Nanobody mutations at a hydrophobic patch of ribosomal protein uL23

The target, large ribosomal subunit protein uL23 from a Candidatus Saccharibacteria bacterium, has the sequence: MTPITLKPVITEKSMTMAAKGVYMFDVNPRANKPLIATAVKDQFKVDATQVRILIIKGKVKKFKGVEGQRKDKKRAYVTVKKGQKIAVFEINEEAK

The starting binder is a nanobody with the sequence: QVQLQESGGGLVQAGGSLRLSCKASGIDLSEIDNTWYRQAPGKERELVALILGYGAPATVDSVKGRFTISRDNVQNTVYLEMNNLKPEDTAVYYCNAIEQAKFLYYWGQGTQVTVSS

Modelled complex:
């Protein structure tokens, strides 16, 4: 129903994990494991064998004497079926 | 035949801005993943930014907050807006298009960006 946003996380760690078949995405707060697996299948045509979700807590900060908390981030770790790859994360090997 | 043509490079002073364009023909970019890579002399190509077919953009940490990737589906063109340029941004910048279902990559010929101090 509601579209799932899959924002790729691009760091040294995420690219290392991609080589092992585990892909990192920041996802919208209402995403759950079944919805993320469906979105990965729809957008990348790969089958997720495992989806792990991590909530990254927002830090408390002050701005002009007003205390506020940054929004939490929901991060998904998607393991894909052996033999499948998400091409945008594998492009460094192609560029070789 | 798929072709990607980069343009908009050139010489700019540090702190300056450029907008690179990557016009595609032979492929419709509307649901295609696109990347920008760069290669400095004596170095390997490195990823700078990407935009997924659904429009989700991302940039690497070294350019976060300075570079913005976008796509215009009407003009079939991907852009890289580069602000607050630094000498270390000097490189040939390459556009790429990715057909995920076929696992195919298409590259442009590159455009030179030179940032003087």
């Amino acid at each position: 129903m509601t579209p799932i946003t899959l924002k790729p996380v691009i760091t040294e760690k995420s690219m290392t994990m991609a080589a092992k078949g585990v892909y990192m995405f920041d996802v919208n707060p209402r995403a759950n494991k079944p919805l993320i697996a469906t979105a990965v299948k729809d957008q990348f045509k790969v089958d997720a064998t495992q989806v792990r979700i991590l909530i990254i807590k927002g830090k408390v900060k002050k701005f002009k004497g007003v205390e506020g908390q940054r929004k939490d981030k929901k991060r998904a770790y998607v393991t894909v079926k052996k033999g499948q790859k998400i091409a945008v994360f594998e492009i460094n090997e192609e560029a070789k | 035949q798929v072709q990607l043509q980069e343009s908009g490079g050139g010489l700019v002073q540090a702190g300056g801005s450029l907008r690179l364009s990557c016009k595609a023909s032979g492929i419709d970019l509307s649901e295609i993943d696109n990347t920008w890579y760069r290669q400095a002399p004596g170095k390997e190509r490195e990823l700078v930014a990407l935009i997924l077919g659904y429009g989700a953009p991302a940039t690497v940490d070294s350019v976060k907050g300075r570079f913005t990737i976008s796509r215009d589906n009407v003009q079939n063109t991907v852009y890289l807006e580069m602000n607050n340029l630094k000498p270390e941004d000097t490189a040939v910048y390459y556009c790429n298009a990715i057909e995920q279902a076929k696992f195919l990559y298409y590259w442009g010929q590159g455009t030179q960006v030179t940032v003087s101090s």

The site combines the target's P8, I10 and F44 with a C-terminal stretch that includes K85, A87 and V88. At the start, the binder's CDR2 lies against target P8 and I10, while CDR3 covers the C-terminal stretch and hydrogen-bonds to exposed backbone. Residues are numbered sequentially along each chain, without an antibody numbering scheme. All structures and effects on binding are computed estimates that have not been tested by experiment. Each design is built on, and compared with, the current lead.

D33N+I98V ranks better than the starting nanobody. In CDR1, D33 only grazes target F44 and V88, whereas N33 rests against V88; a neutral amide may be easier to bury there than a carboxylate. In CDR3, the shorter V98 keeps target A87 and V88 but gives up I91. Either mutation could account for the predicted gain, and both are carried forward.

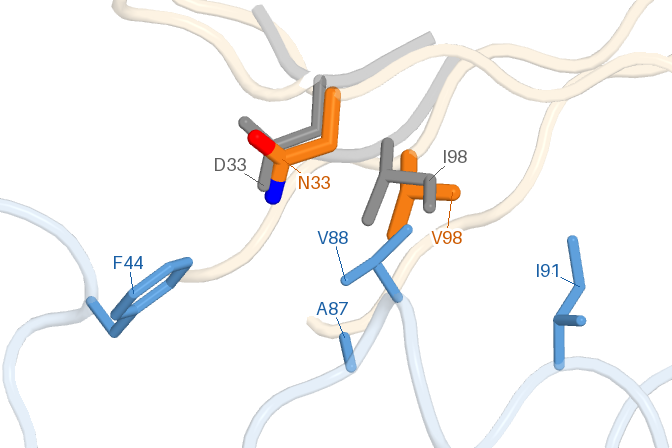
I98V and D33N near target F44, A87, V88 and I91, with old side chains in gray, new ones in orange and target residues in blue. Throughout, dashed lines are the polar contacts of just the one model drawn; the description keeps to bonds found in a majority of the models.

A58V+F103P ranks far worse, with no dependable binding mode. In the lead, A58 of CDR2 sits against target P8 and I10, and F103 of CDR3 covers target K85, A87 and E90. A branched valine may crowd the first spot, or proline may distort CDR3.

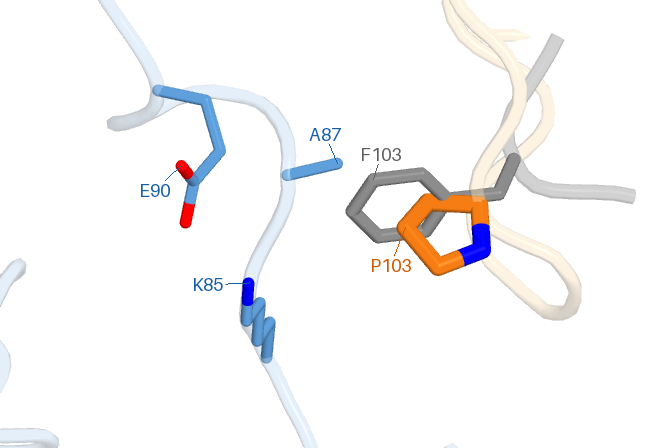
F103P with target K85, A87 and E90.

With G55D+P57E, the modelled interaction gets stronger, and this design becomes the lead. The contacts explain little: CDR2 position 55 has no steady partner before or after, and position 57 merely brushes target P8. Binder L52 does regain a contact with target V88 that it lost with D33N+I98V, so the loop may be settling differently.

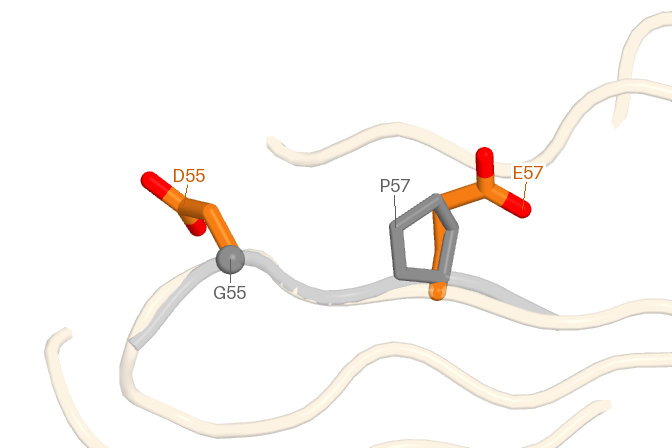
P57E and G55D, with no target residue close enough to be drawn.

L50F+E57I brings a large predicted loss, and the complex can no longer be modelled reliably. L50 in CDR2 fits against target P8, I10 and F89, where a rigid ring may be too bulky. E57 is peripheral, although replacing it with a branched hydrophobe could also disturb the loop.

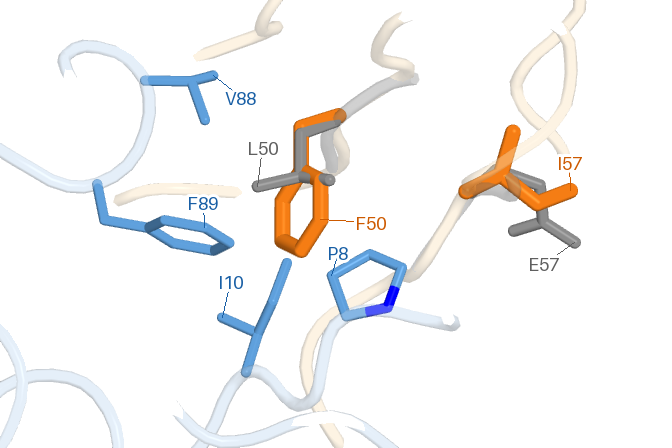
L50F and E57I, laid onto the earlier design's pose, with target P8, I10, V88 and F89.

L52I+Y105F also ranks far worse and leaves the binder's placement uncertain. L52 in CDR2 nestles among target P8, F44 and V88, and isoleucine branches closer to the backbone. Y105 in CDR3 lies against target A87 and hydrogen-bonds to its backbone, which a phenylalanine side chain cannot do. Either conservative change may remove something specific.

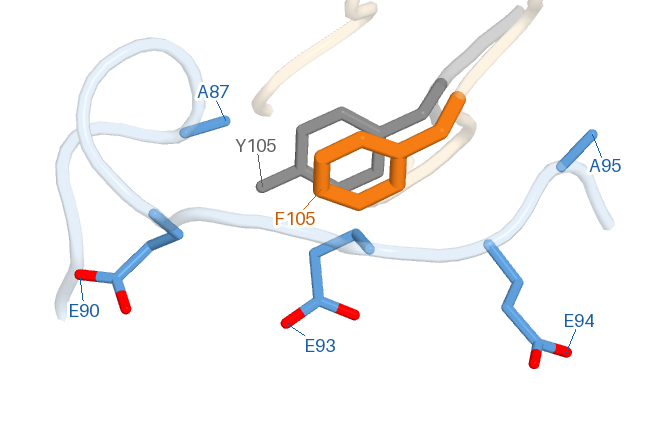
Y105F, laid onto the earlier design's pose, with target A87, E90 and E94.

For V98W+Y105I, the modelled interaction is much weaker, and no convincing arrangement emerges. Tryptophan probably overfills the space that V98 occupies against target A87 and V88, while isoleucine offers neither the ring nor the hydroxyl of Y105.

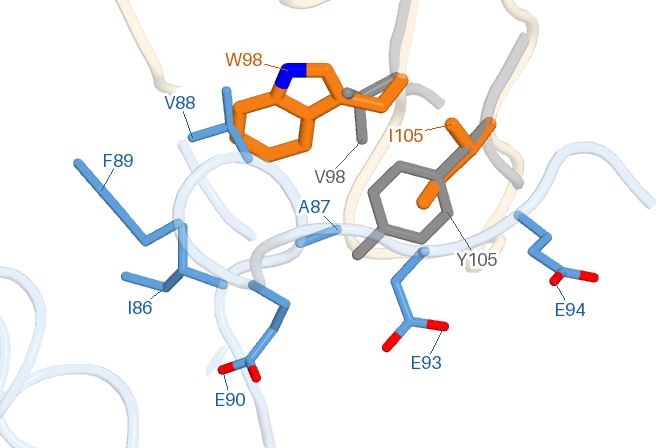
Y105I and V98W, laid onto the earlier design's pose, with target A87, V88, F89 and E90.

Y54T+Y105H ranks about level with the lead, which stays in place. Y54 in CDR2 hydrogen-bonds to the backbone of target L6 and touches L6, Q43 and F44; threonine keeps only Q43. H105 loses the packing against target A87 but retains the backbone hydrogen bond, which may be why it is tolerated here.

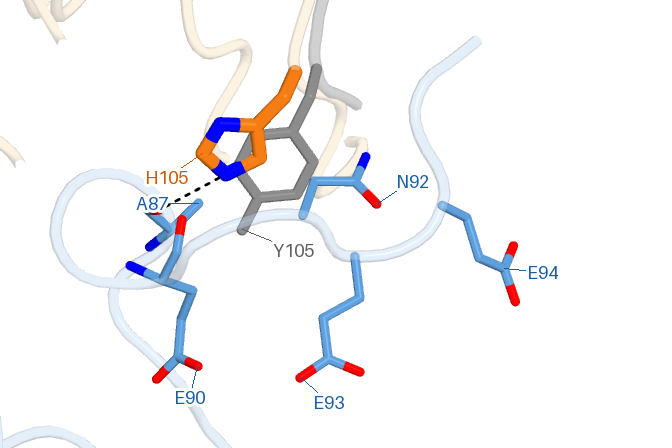
Y105H with target A87, E90, N92 and E94.

L50W+Q100K ranks far below the lead and cannot be placed with confidence. Tryptophan adds considerable bulk where L50 meets target P8, I10 and F89. Q100 in CDR3 hydrogen-bonds to the backbone of target F44, K85 and A87. Its amide can both donate and accept, whereas lysine only donates and brings a charge, so the network is unlikely to survive.

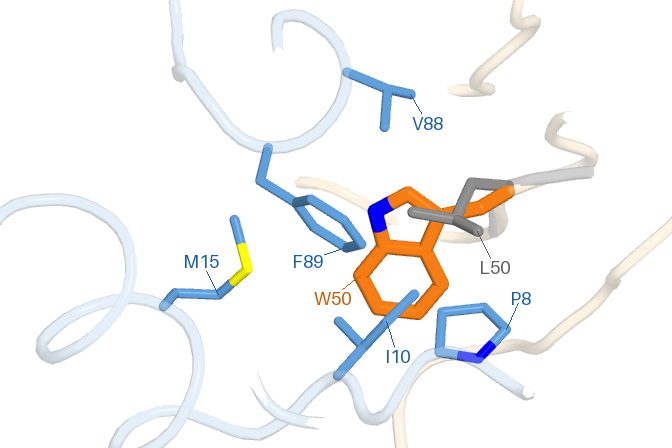
L50W, laid onto the earlier design's pose, with target P8, I10, M15 and F89.

A large predicted loss follows A58W+Y105R, again without a trustworthy complex. Tryptophan may not fit where A58 approaches target P8 and I10. Arginine can donate hydrogen bonds, but its flexible, charged chain may be a poor substitute for Y105 against target A87.

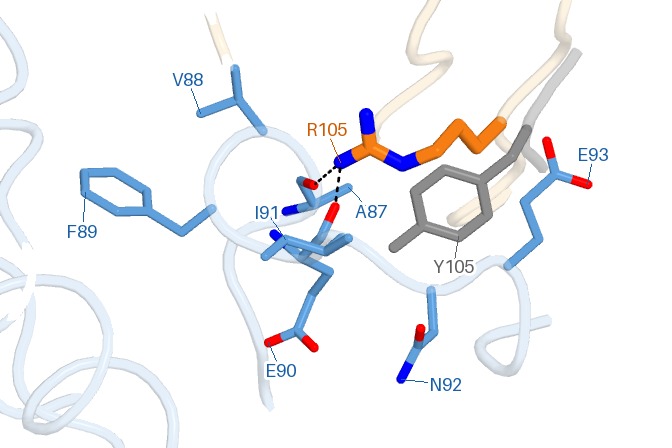
Y105R with target A87, E90, I91 and N92.

Y54T+V98I leaves the ranking essentially unchanged and is not kept. T54 again touches only target Q43, and I98 meets target A87 and V88 just as valine does. Nearby, binder L50 trades target F89 for V88, and binder N33 and A58 each lose some packing. Both designs containing T54 hold level, suggesting that the tyrosine's extensive contacts are dispensable.

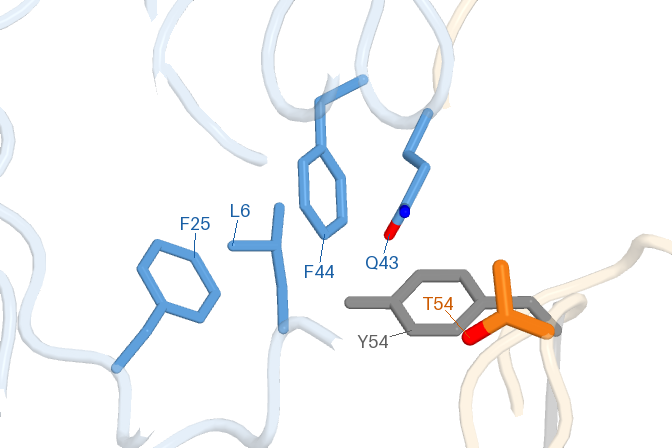
Y54T with target L6, F25, Q43 and F44.

L50F+L52A makes the modelled interaction far weaker, with no well-defined binding mode. Both leucines lie against target P8 in the lead. Phenylalanine may crowd the side toward target I10 and F89, while alanine would leave a gap beside target F44 and V88.

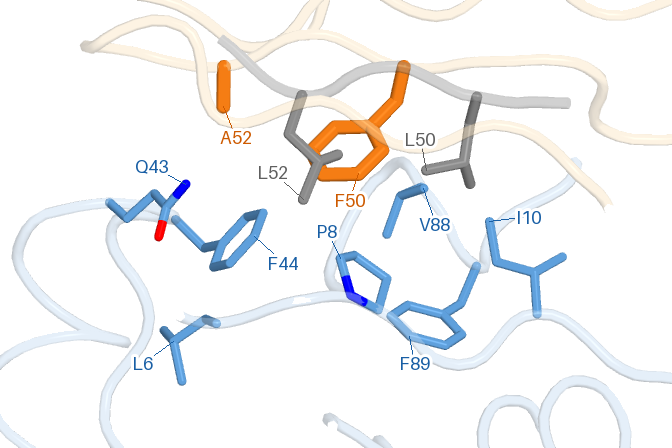
L50F and L52A with target P8, I10, F44, V88 and F89.

A58N+F103L gives a predicted gain and becomes the current lead. Where alanine only rests against target P8 and I10, N58 hydrogen-bonds to the backbone of P8 and still touches I10. L103 keeps target K85 but lets go of A87 and E90. The new hydrogen bond is a plausible source of the gain, although the two mutations are not tested separately.

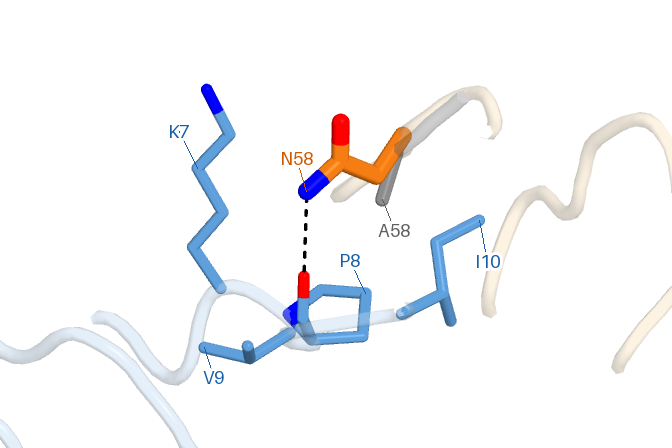
A58N with target K7, P8, V9 and I10.

V98I+Y105H ranks worse. I98 preserves the contacts with target A87 and V88, but H105 loses the hydrogen bond to A87 and only skims target A87, E90 and K96. That loosening may explain the decline, as each mutation has appeared in a level design alongside Y54T, though on the previous lead.

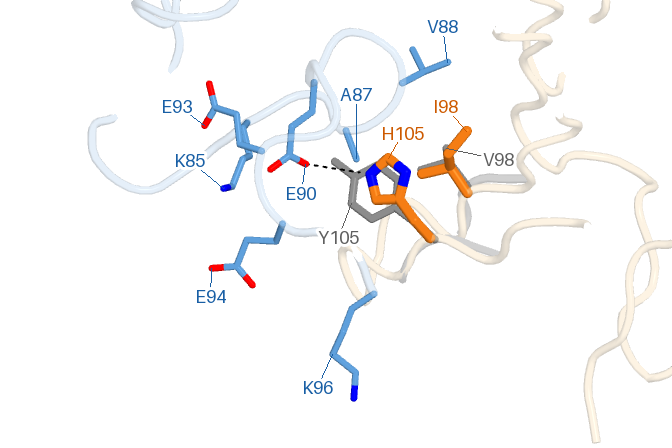
Y105H and V98I with target A87, V88, E90 and K96.

The modelled interaction also weakens with A56V+Y105H. In CDR2, A56 lightly brushes target L6, K7 and P8, whereas valine presses on K7, and binder Y54 loses its packing against target L6 and F44. H105 hydrogen-bonds to the backbone of target A87 and E90 and touches N92, but no longer packs against A87. Keeping the hydrogen bond is evidently no guarantee, and the contacts do not single out a cause.

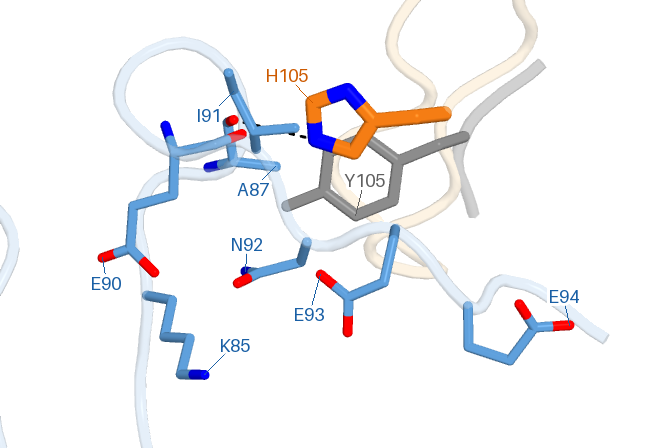
Y105H with target A87, E90, I91 and N92.

L52Y+Y54F ranks much worse and yields no reliable complex. Tyrosine puts a large ring with a polar tip where L52 fits among target P8, F44 and V88. Phenylalanine lacks the hydroxyl of Y54, but since T54 is tolerated without the bond to target L6, position 52 is the likelier cause.

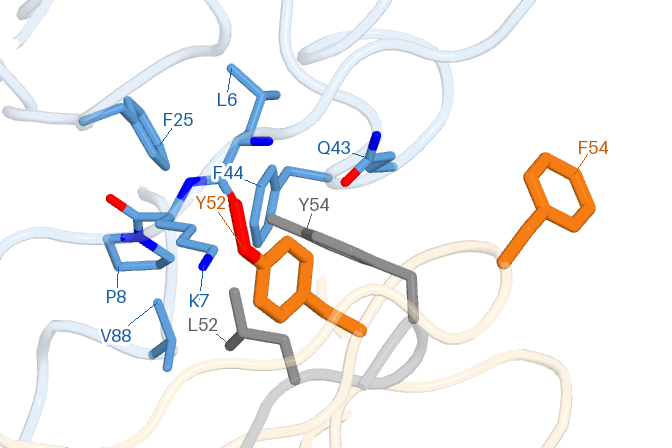
L52Y and Y54F with target L6, P8, Q43, F44 and V88.

N33H+N58M produces a large predicted loss, although the binder still finds a position on the target. H33 adds target F44 to the V88 contact. M58 touches target K7 and I10 but gives up the hydrogen bond to P8. Binder L47, L50 and Y54 also lose their packing against target M15, I10 and L6, respectively, suggesting that the larger side chains push the surrounding interface out of place.

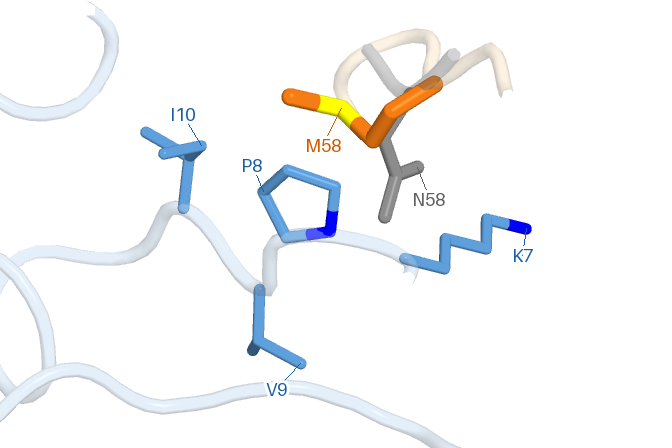
N58M with target K7, P8, V9 and I10.

L52R+V98P falls far behind the lead, and its placement is unresolved. Arginine would bury a charge among target P8, F44 and V88. Proline removes a backbone NH at the base of CDR3 and may disrupt the strand that holds V98 against target A87 and V88.

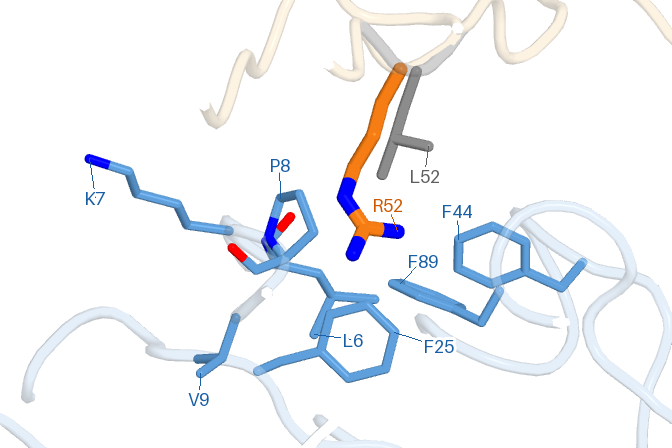
L52R, laid onto the earlier design's pose, with target L6, P8, F25 and F44.

With Y54H+Q100P, the modelled interaction is far weaker, and no credible complex forms. Histidine shortens the reach of Y54 toward target L6, while proline removes the amide with which Q100 engages the backbone of target F44, K85 and A87. Given the tolerance for T54, the loss of Q100 is the more probable explanation.

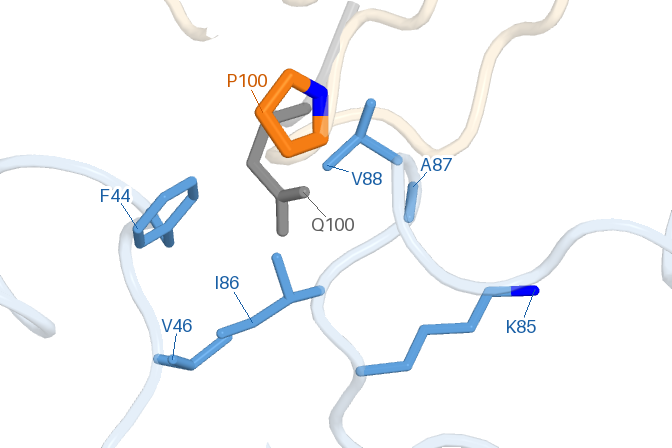
Q100P, laid onto the earlier design's pose, with target F44, K85, I86 and A87.

The best design overall carries D33N+G55D+P57E+A58N+I98V+F103L. It ranks far better than the starting nanobody, and its predicted interface is moderately confident.

Its sequence is: QVQLQESGGGLVQAGGSLRLSCKASGIDLSEINNTWYRQAPGKERELVALILGYDAENTVDSVKGRFTISRDNVQNTVYLEMNNLKPEDTAVYYCNAVEQAKLLYYWGQGTQVTVSS

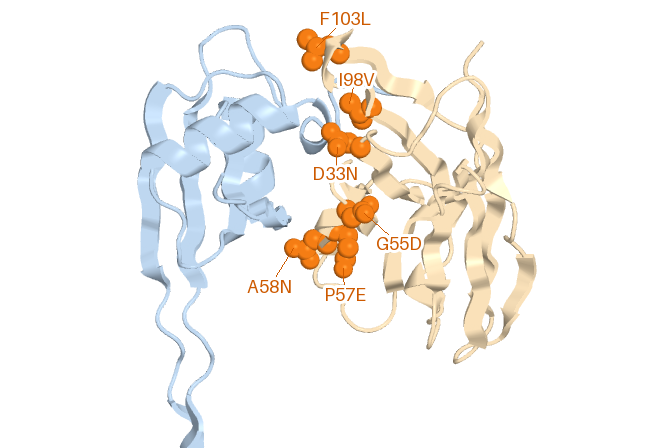
The final complex, with the target in pale blue, the binder in pale orange and side chains that differ from the start as orange spheres.

On this target, the predictions favor medium-sized aliphatic side chains over the hydrophobic patch, surrounded by neutral polar groups that reach exposed backbone. Binder L50 and L52 cover target P8, I10, F44 and V88, and V98 meets target A87 and V88, with isoleucine sometimes tolerated in its place. The favored polar residues are Q100 for the backbone of target F44, K85 and A87, Y105 for that of A87, and N58 for that of P8. N33 beside target V88, L103 against target K85, and the acidic D55 and E57 away from the surface all accompany predicted gains, while position 54 accepts threonine as well as tyrosine.

The predictions disfavor aromatic bulk at binder positions 50, 52 and 98, larger hydrophobes in place of alanine or asparagine at 58, and proline at the CDR3 contacts. Every design that replaces L50, L52 or Q100 ranks far worse, and none that replaces Y105 improves on the lead. Because mutations are always paired, these preferences are inferences from recurring patterns.